# Minibinder variants against the ChsH2 C-terminal OB-fold protein

The target was a bacterial ChsH2 C-terminal OB-fold domain-containing protein. Its site consisted of a β-strand with backbone groups available for pairing, together with the neighbouring strands and loops.

Target sequence: MTAISAEPALYEVDEDGVPRLFGLRDSDGFVSYPFQEYGSENNGDHGDRVRRIALAGRGTVTAVTDIHLAPNHRVGAPYTLASIVLDEGPMVRSVLIDGRDAGIDTRVRAVTVTLERDSVQVAELRFTPITQGDR

Starting minibinder, 67 residues: SDERTYTVRALFRRPIGPGEEEDVWMTITPRFSGRNAREQILQFLLDFAEELPGAVLVEYTAEREPS

A model of the two together, with the target as the first chain:
């Protein structure tokens, strides 16, 4: 595997390109993602009072929009930006891959897209709707 | 369903060179539950601004579409 995670502290990428997300869990059980290296934003826990945990990488869309630029800029195919609540609680925002039909309550999973930066293959995190068979 | 749809027009301003700025107009069509609409709309706009280096949100209007 030649692609590396764009944010290795937040997710790793396996041999098949599948991301494995991590959250920071505090003593109250609150899970943060993304998280600050200094500690829990929920209760201020730090050091040994917080634990990095693996997240399932699945969530539910709670808000979604298509984005269009005005005519004096390139009007490409609209892209879809969503607010997603991960199953463990954290809320994230992401562009959706194949998200044109996404709406509130759409189930999504984490994926990566591979981009080249400075001659290095970098895996960036995205989300995509879960298909009928994976539901 | 309590899903709400808005049409939002927003103006961003960003630098394009020494002493020069450009206006970027965009339209978004957010859809979400009716709770915290103003906050959710603003958050989408601010997330977009992070993708345009140096851009700041100047103004926006939001009209709720008829249900």
């Amino acid at each position: 595997m030649t692609a590396i995670s764009a944010e290795p502290a937040l997710y790793e990428v396996d041999e098949d390109g599948v991301p494995r997300l991590f959250g920071l869990r505090d003593s109250d059980g609150f899970v943060s993602y993304p998280f600050q290296e200094y500690g829990s934003e929920n209760n201020g826990d730090h050091g040994d009072r917080v634990r990095r945990i693996a997240l399932a990488g699945r969530g539910t869309v709670t808000a979604v929009t298509d984005i269009h630029l005005a005519p004096n800029h390139r009007v490409g195919a609209p892209y879809t930006l969503a607010s997603i609540v991960l199953d463990e609680g954290p809320m994230v925002r992401s562009v959706l891959i194949d998200g044109r039909d996404a709406g509130i309550d759409t189930r999504v999973r984490a994926v990566t897209v591979t981009l080249e930066r400075d001659s290095v293959q970098v895996a960036e995190l995205r989300f995509t709707p879960i298909t009928q068979g994976d539901r | 369903s309590d899903e709400r749809t808005y049409t939002v027009r927003a103006l961003f301003r960003r630098p394009i060179g020494p002493g020069e700025e450009e206006d970027v107009w965009m339209t978004i069509t957010p859809r979400f539950s009716g709770r915290n609409a103003r906050e959710q709309i603003l958050q989408f706009l601010l997330d977009f601004a992070e993708e345009l280096p140096g851009a700041v949100l100047v103004e926006y209007t939001a009209e709720r579409e008829p249900s």

Nothing was measured at the bench; all structures and effects on binding were model predictions.

In the starting complex, the binder's second strand and the residues just after it formed backbone hydrogen bonds along the target from Val64 to Ala70. The binder's helix lay over the adjacent surface, reaching target Tyr79, Leu81 and Arg93. Each step made substitutions in the current lead, meaning the best design up to that point, initially the starting sequence.

## Step 1: M26L/T29R/F44I

Binder Met26 rested against target Leu69, and the backbone of loop residue Thr29 hydrogen-bonded to target Thr65 and Asp66. Phe44, on the binder's helix, covered target Ala63, Val64, Thr65, Leu81 and Ala82. With all three replaced, predicted affinity fell steeply. The variant could not be placed reliably on the target, and no single substitution could be blamed.

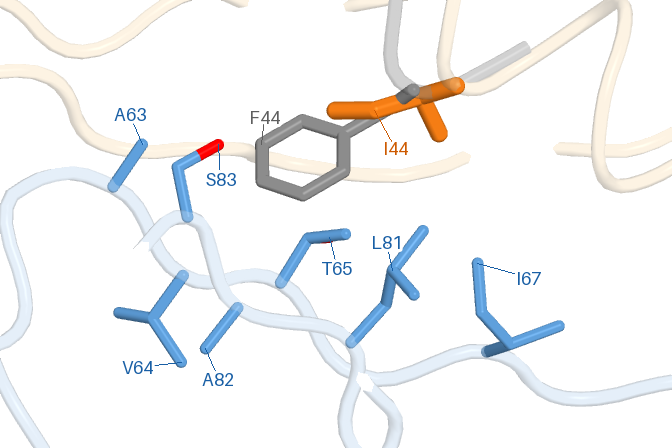
F44I, with the old side chain in gray, the new one in orange and target residues, including Ala63, Thr65 and Leu81, in blue. Dashes in these pictures mark polar contacts in a single prediction; the text goes by what most predictions agree on, which may be fewer bonds.

## Step 2: T27M/T29I/D47G

Binder Thr27 paired through its backbone with target His68, Thr29 bonded to target Thr65 and Asp66, and Asp47 formed a salt bridge from the helix to target Arg93. Predicted affinity fell, and no dependable binding geometry emerged. Glycine may have loosened the helix, although its effect was not separated from the other two.

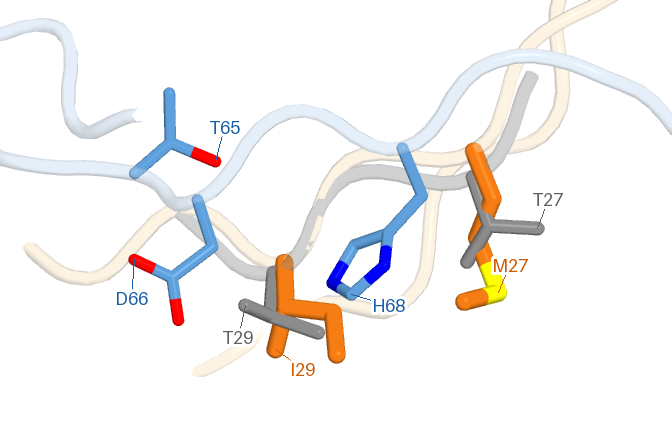
T29I and T27M beside target Thr65, Asp66 and His68.

## Step 3: F44M

This substitution changed only binder Phe44, whose ring lay on the target patch around Ala63 and Leu81. The result was a large fall in predicted affinity, with the bound position left uncertain. Methionine is also hydrophobic, so in this background the shape or rigidity of the ring probably mattered too.

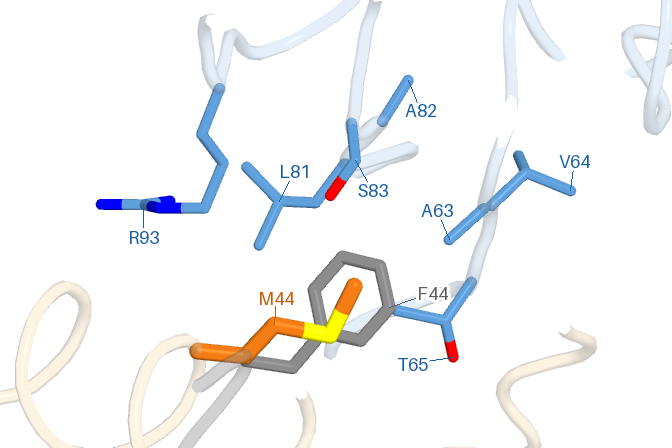
F44M against target Ala63 to Thr65, Leu81 to Ser83, and Arg93.

## Step 4: E22W/I28R/F48R

On the binder's second strand, Glu22 grazed target His73 and Ile28 sat against target Ile67. Helix residue Phe48 contacted target Ile67 and Leu69. Predicted affinity dropped sharply, leaving no trustworthy complex to inspect. A plausible cause was the cost of bringing two charged arginines onto a nonpolar surface, though the tryptophan could have contributed.

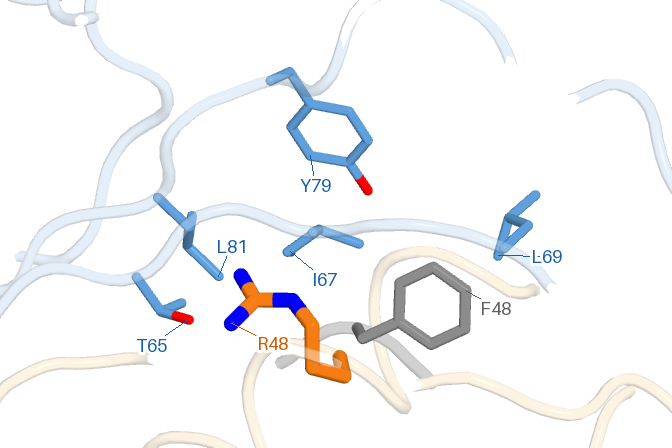
F48R near target Ile67, Leu69 and Tyr79, with the variant overlaid on the earlier design's pose.

## Step 5: D47A

Binder Asp47, the salt-bridge partner of target Arg93, became alanine. Predicted affinity was essentially unchanged, and the starting design remained the current lead. Ala47 only brushed target Leu81 and Arg93, and the hydrogen bond from binder Glu51 to target Tyr79 disappeared. These polar contacts may have been worth little, or alanine's preference for helices may have offset their loss.

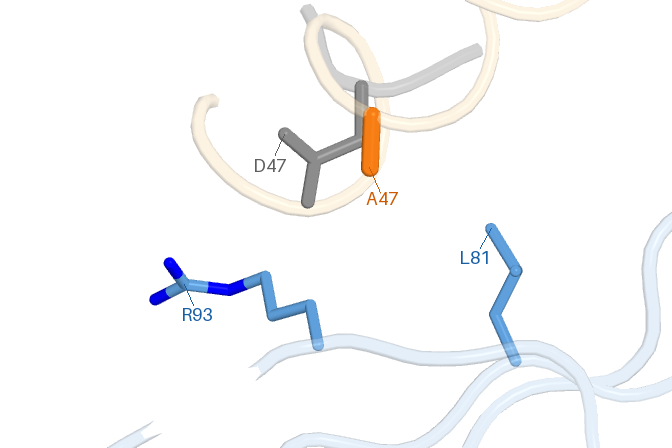
D47A next to target Leu81 and Arg93.

## Step 6: E3D

Glu3, on the binder's first strand, leaned on target Ile104. Shortening it to aspartate lowered predicted affinity, and the new contacts could not be assigned with confidence. Because the charge was conserved, lost reach or aspartate's poorer fit in strands seemed the likelier cause.

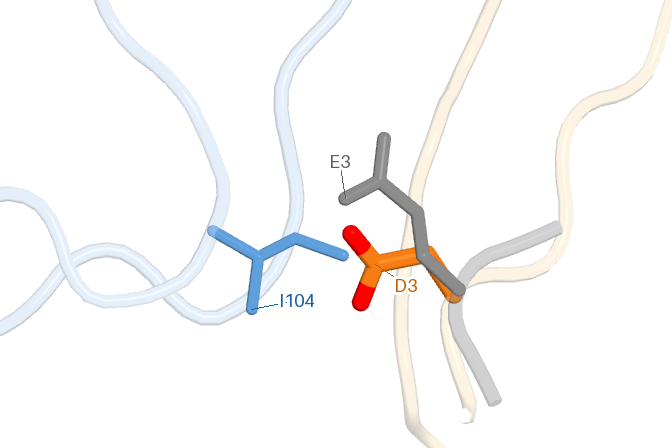
E3D beside target Ile104.

## Step 7: T27D/I28M/S33N

Binder Thr27 paired with the backbone of target His68, Ile28 touched target Ile67, and Ser33, on the third strand, skimmed target Thr62 and Ile104. Predicted affinity rose, and this variant became the current lead.

Asp27 and Asn33 kept their predecessors' contacts, while Met28 reached target Thr65 as well as Ile67. Binder Gln43 gained a hydrogen bond to target Arg93, and Glu51 lost its bond to target Tyr79. The longer methionine may have filled the interface better, but it was not tested alone.

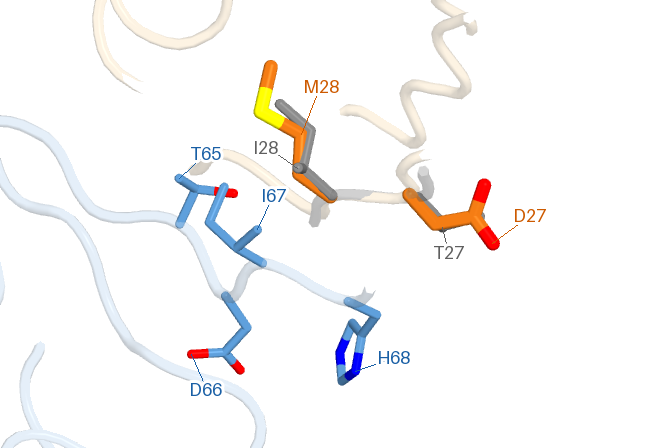
I28M and T27D along target Thr65, Asp66, Ile67 and His68.

## Step 8: R31K/F32I/F44L

On the binder's third strand, Arg31 paired with target Val64 and bonded to the backbone of target Ala102, while Phe32 lay against target Ala63. Binder Phe44 covered the patch around Ala63 and Leu81. Predicted affinity held about level, so the substitutions were not kept.

Lys31 preserved the arginine's contacts, Ile32 made only light ones, and Leu44 had no persistent target contact. Binder Gln43 lost hold of target Arg93, as did Phe48 of target Ile67. A new hydrogen bond from binder Glu3 to the target Ile104 backbone and a salt bridge from Glu22 to target Arg74 may have compensated, although binder Arg14 also came near that positive charge. The ring at position 44 was thus dispensable in this combination.

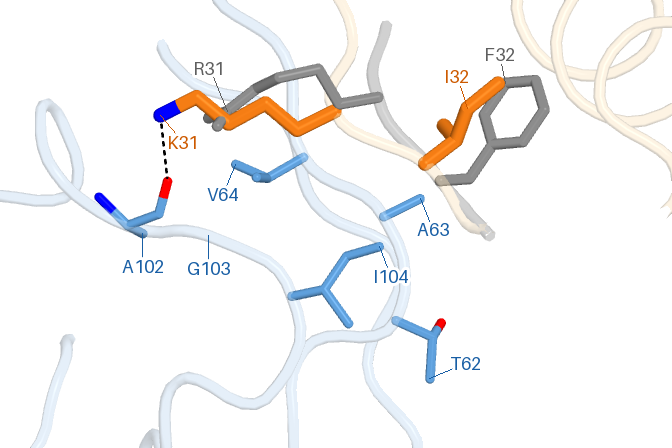
R31K and F32I among target Ala63, Val64, Ala102 and Ile104.

## Step 9: M26K

In the current lead, binder Met26 nestled against target Ile67 and Leu69. Lysine sent predicted affinity far down, and the model settled on no clear arrangement. The two side chains are similarly long and flexible, which suggested that this nonpolar spot was a poor home for a charge.

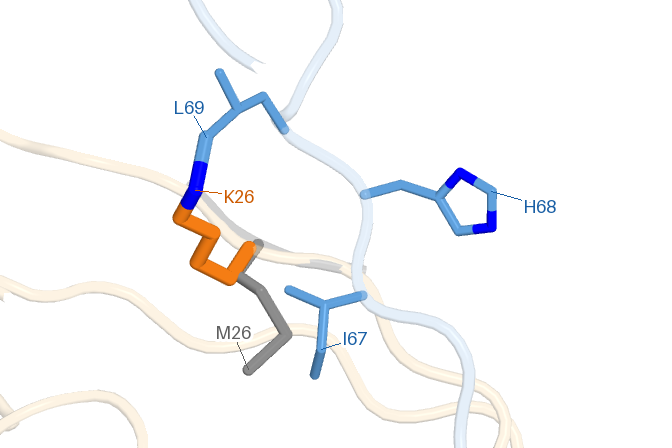
M26K facing target Ile67, His68 and Leu69.

## Step 10: E3R

Binder Glu3, still against target Ile104, was exchanged for a longer residue of opposite charge. Predicted affinity fell heavily, with no reliable complex to show why. Taken with E3D, this suggested that neither negative charge nor length alone could stand in for glutamate.

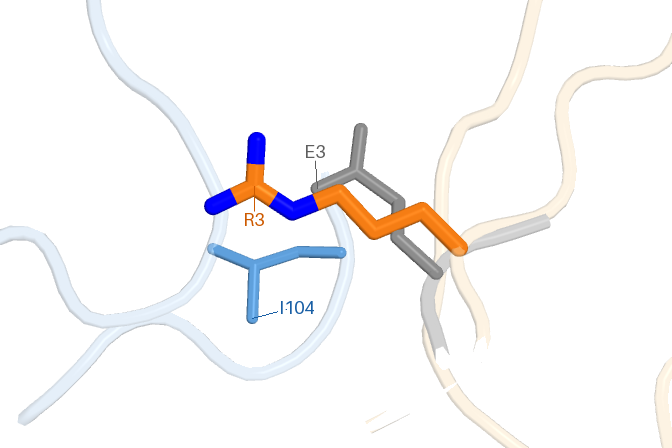
E3R beside target Ile104.

## Step 11: D47A

Binder Asp47 still formed its salt bridge with target Arg93, and alanine now replaced it in the T27D/I28M/S33N background. Predicted affinity rose sharply, and the substitution joined the current lead.

As in step 5, Ala47 made only glancing contact with target Leu81 and Arg93, so its contacts did not explain the gain. Possibly the bond from binder Gln43 to Arg93 had made the aspartate redundant, and this time there was no bond to target Tyr79 to lose. The same substitution had a different predicted value among different neighbours.

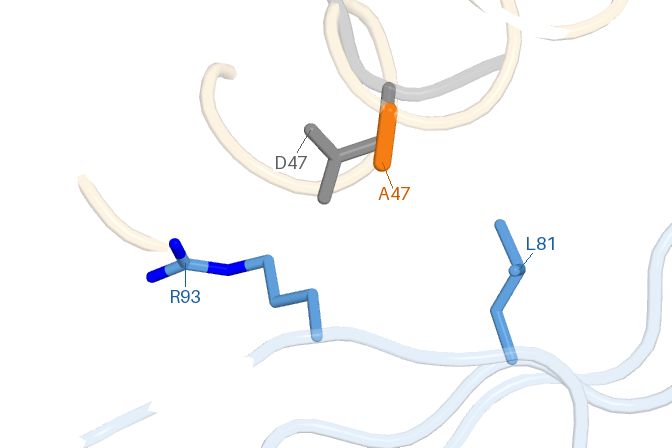
D47A with target Leu81 and Arg93.

## Step 12: F32V

Binder Phe32, in contact with target Ala63, was reduced to valine. A rise in predicted affinity made this the current lead.

Val32 lay at the edge of contact with target Ala63 and Ile104. Binder Gln40 now met Ala63 and hydrogen-bonded to target Ser83, and Phe44 extended its contacts to target Arg93. Binder Arg31 lost its bond to target Ala102, and Asn33 its packing against Ile104. The smaller, strand-favoring residue probably let the helix settle closer to the target.

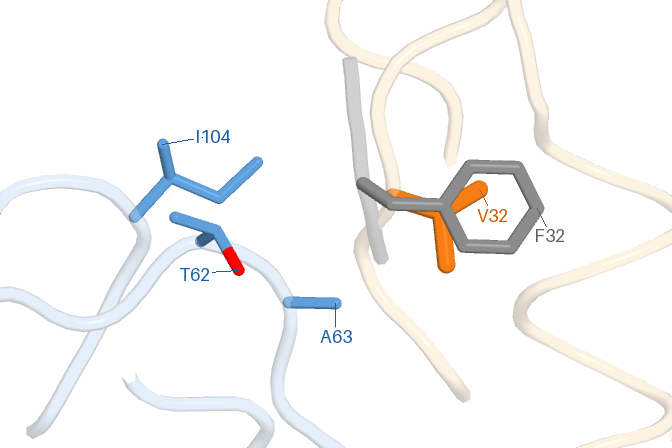
F32V near target Thr62, Ala63 and Ile104.

## Step 13: D23G/W25A/F44W

Binder Asp23 had no lasting target contact, Trp25 paired with the backbone of target Ala70, and Phe44 spanned the patch between target Ala63 and Arg93. Predicted affinity fell.

Gly23 stayed clear of the target, Ala25 lost the backbone bond, and Trp44 retained only target Ala63, Val64 and Thr65. Binder Gln43 stopped packing against Arg93, though Arg31 regained its bond to target Ala102. The larger ring may have fitted poorly, or glycine and alanine may have weakened the second strand.

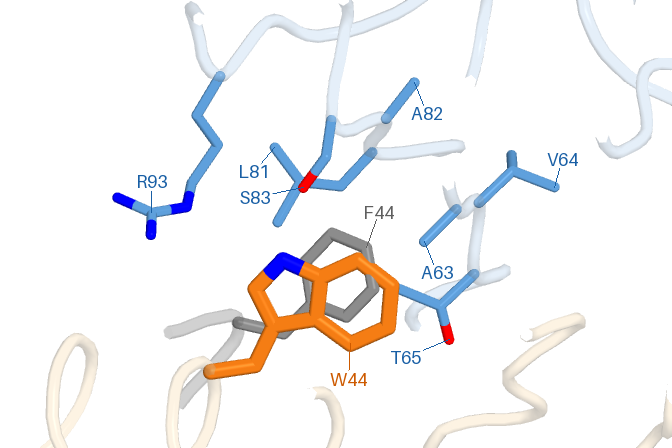
F44W with target Ala63 to Thr65, Leu81 to Ser83, and Arg93.

## Step 14: D27V

Binder Asp27 held target His68 through a backbone hydrogen bond. Valine left predicted affinity about where it was and was not carried forward. The bond persisted, and binder Thr29 recovered its pairing with target Asp66. An interaction made by the main chain plausibly explained the tolerance for such different side chains.

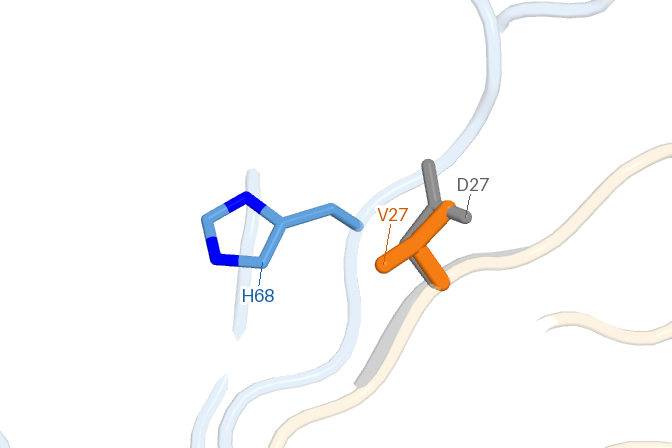
D27V opposite target His68.

## Step 15: V24I/W25E/A47D

Binder Val24 touched target His73, Trp25 paired with target Ala70, and Ala47 sat loosely by target Leu81 and Arg93. No appreciable change in predicted affinity followed, and the current lead stood.

Ile24 grazed target Leu69 and Arg74, while Glu25 kept the backbone bond. Asp47 restored the salt bridge to Arg93, which binder Phe44 no longer contacted. Given step 11, the other substitutions may have masked a cost of aspartate, or that cost may have faded after F32V.

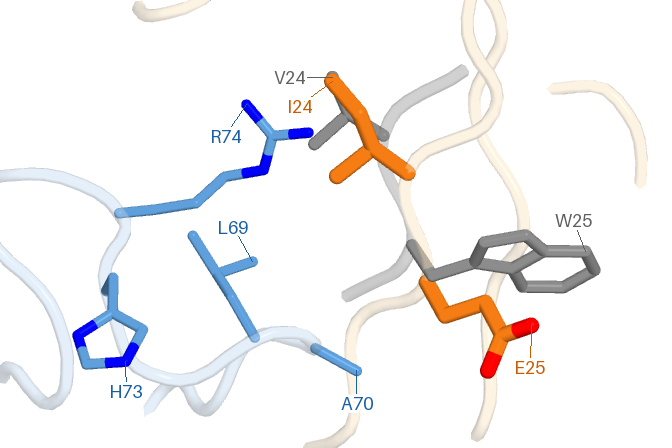
W25E and V24I near target Leu69, Ala70, His73 and Arg74.

## Step 16: E22Y/F44E/L52A

Binder Glu22 lightly touched target His73, Phe44 occupied its broad patch around target Leu81, and loop residue Leu52 had no stable target partner. Predicted affinity fell by a wide margin.

Glu44 formed a salt bridge with target Arg93 in place of the ring's packing, and neither Tyr22 nor Ala52 held the target. The binder shifted, bringing Phe12, Val24 and Met26 onto target Pro71. Met26 left target Ile67 and Leu69, and Trp25 lost its bond to target Ala70. An ion pair was probably poor compensation for the lost nonpolar contacts, although F44E was not isolated.

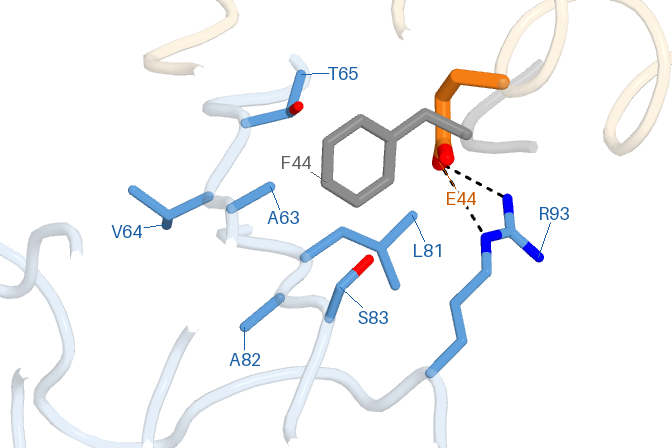
F44E amid target Ala63, Thr65, Leu81 and Arg93.

## The final design and what the target favors

The best design came from step 12. It carried T27D/I28M/F32V/S33N/D47A, and its predicted affinity was far above that of the start.

Final sequence: SDERTYTVRALFRRPIGPGEEEDVWMDMTPRVNGRNAREQILQFLLAFAEELPGAVLVEYTAEREPS

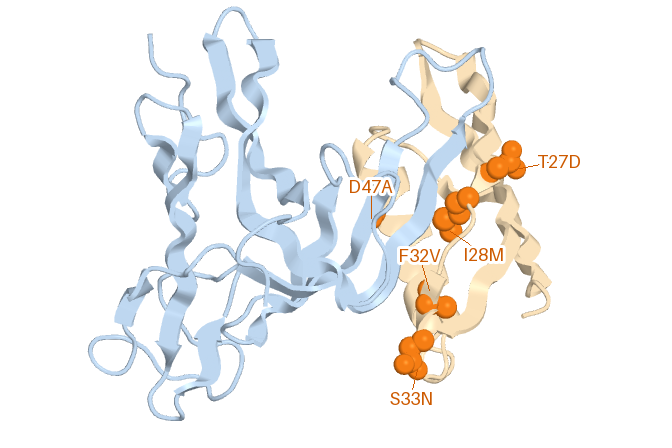
The whole final complex, with the target in pale blue, the binder in pale orange and side chains that differ from the start as orange spheres.

The predictions favored a binder whose backbone, at positions 25, 27, 29 and 31, hydrogen-bonded along the target from Val64 to Ala70. Side chains at 25, 27 and 31 could vary in designs that kept this pairing. Beside it, the favored residues were hydrophobic: binder Met26, Met28 and Phe48 over the surface formed by target Thr65, Ile67 and Leu69, and Phe44 over target Ala63 and Leu81. No variant replacing Phe44 improved on its parent, though one with leucine and two other substitutions matched it.

Around this core, the predictions preferred glutamate at binder position 3, valine over phenylalanine at 32 and, depending on background, alanine at 47. Binder Gln40 and Gln43 supplied hydrogen bonds to target Ser83 and Arg93, with no need for a salt bridge to the latter. The main thing to avoid was charge on the nonpolar face, seen directly at binder position 26 and suggested by combined substitutions at 28, 44 and 48.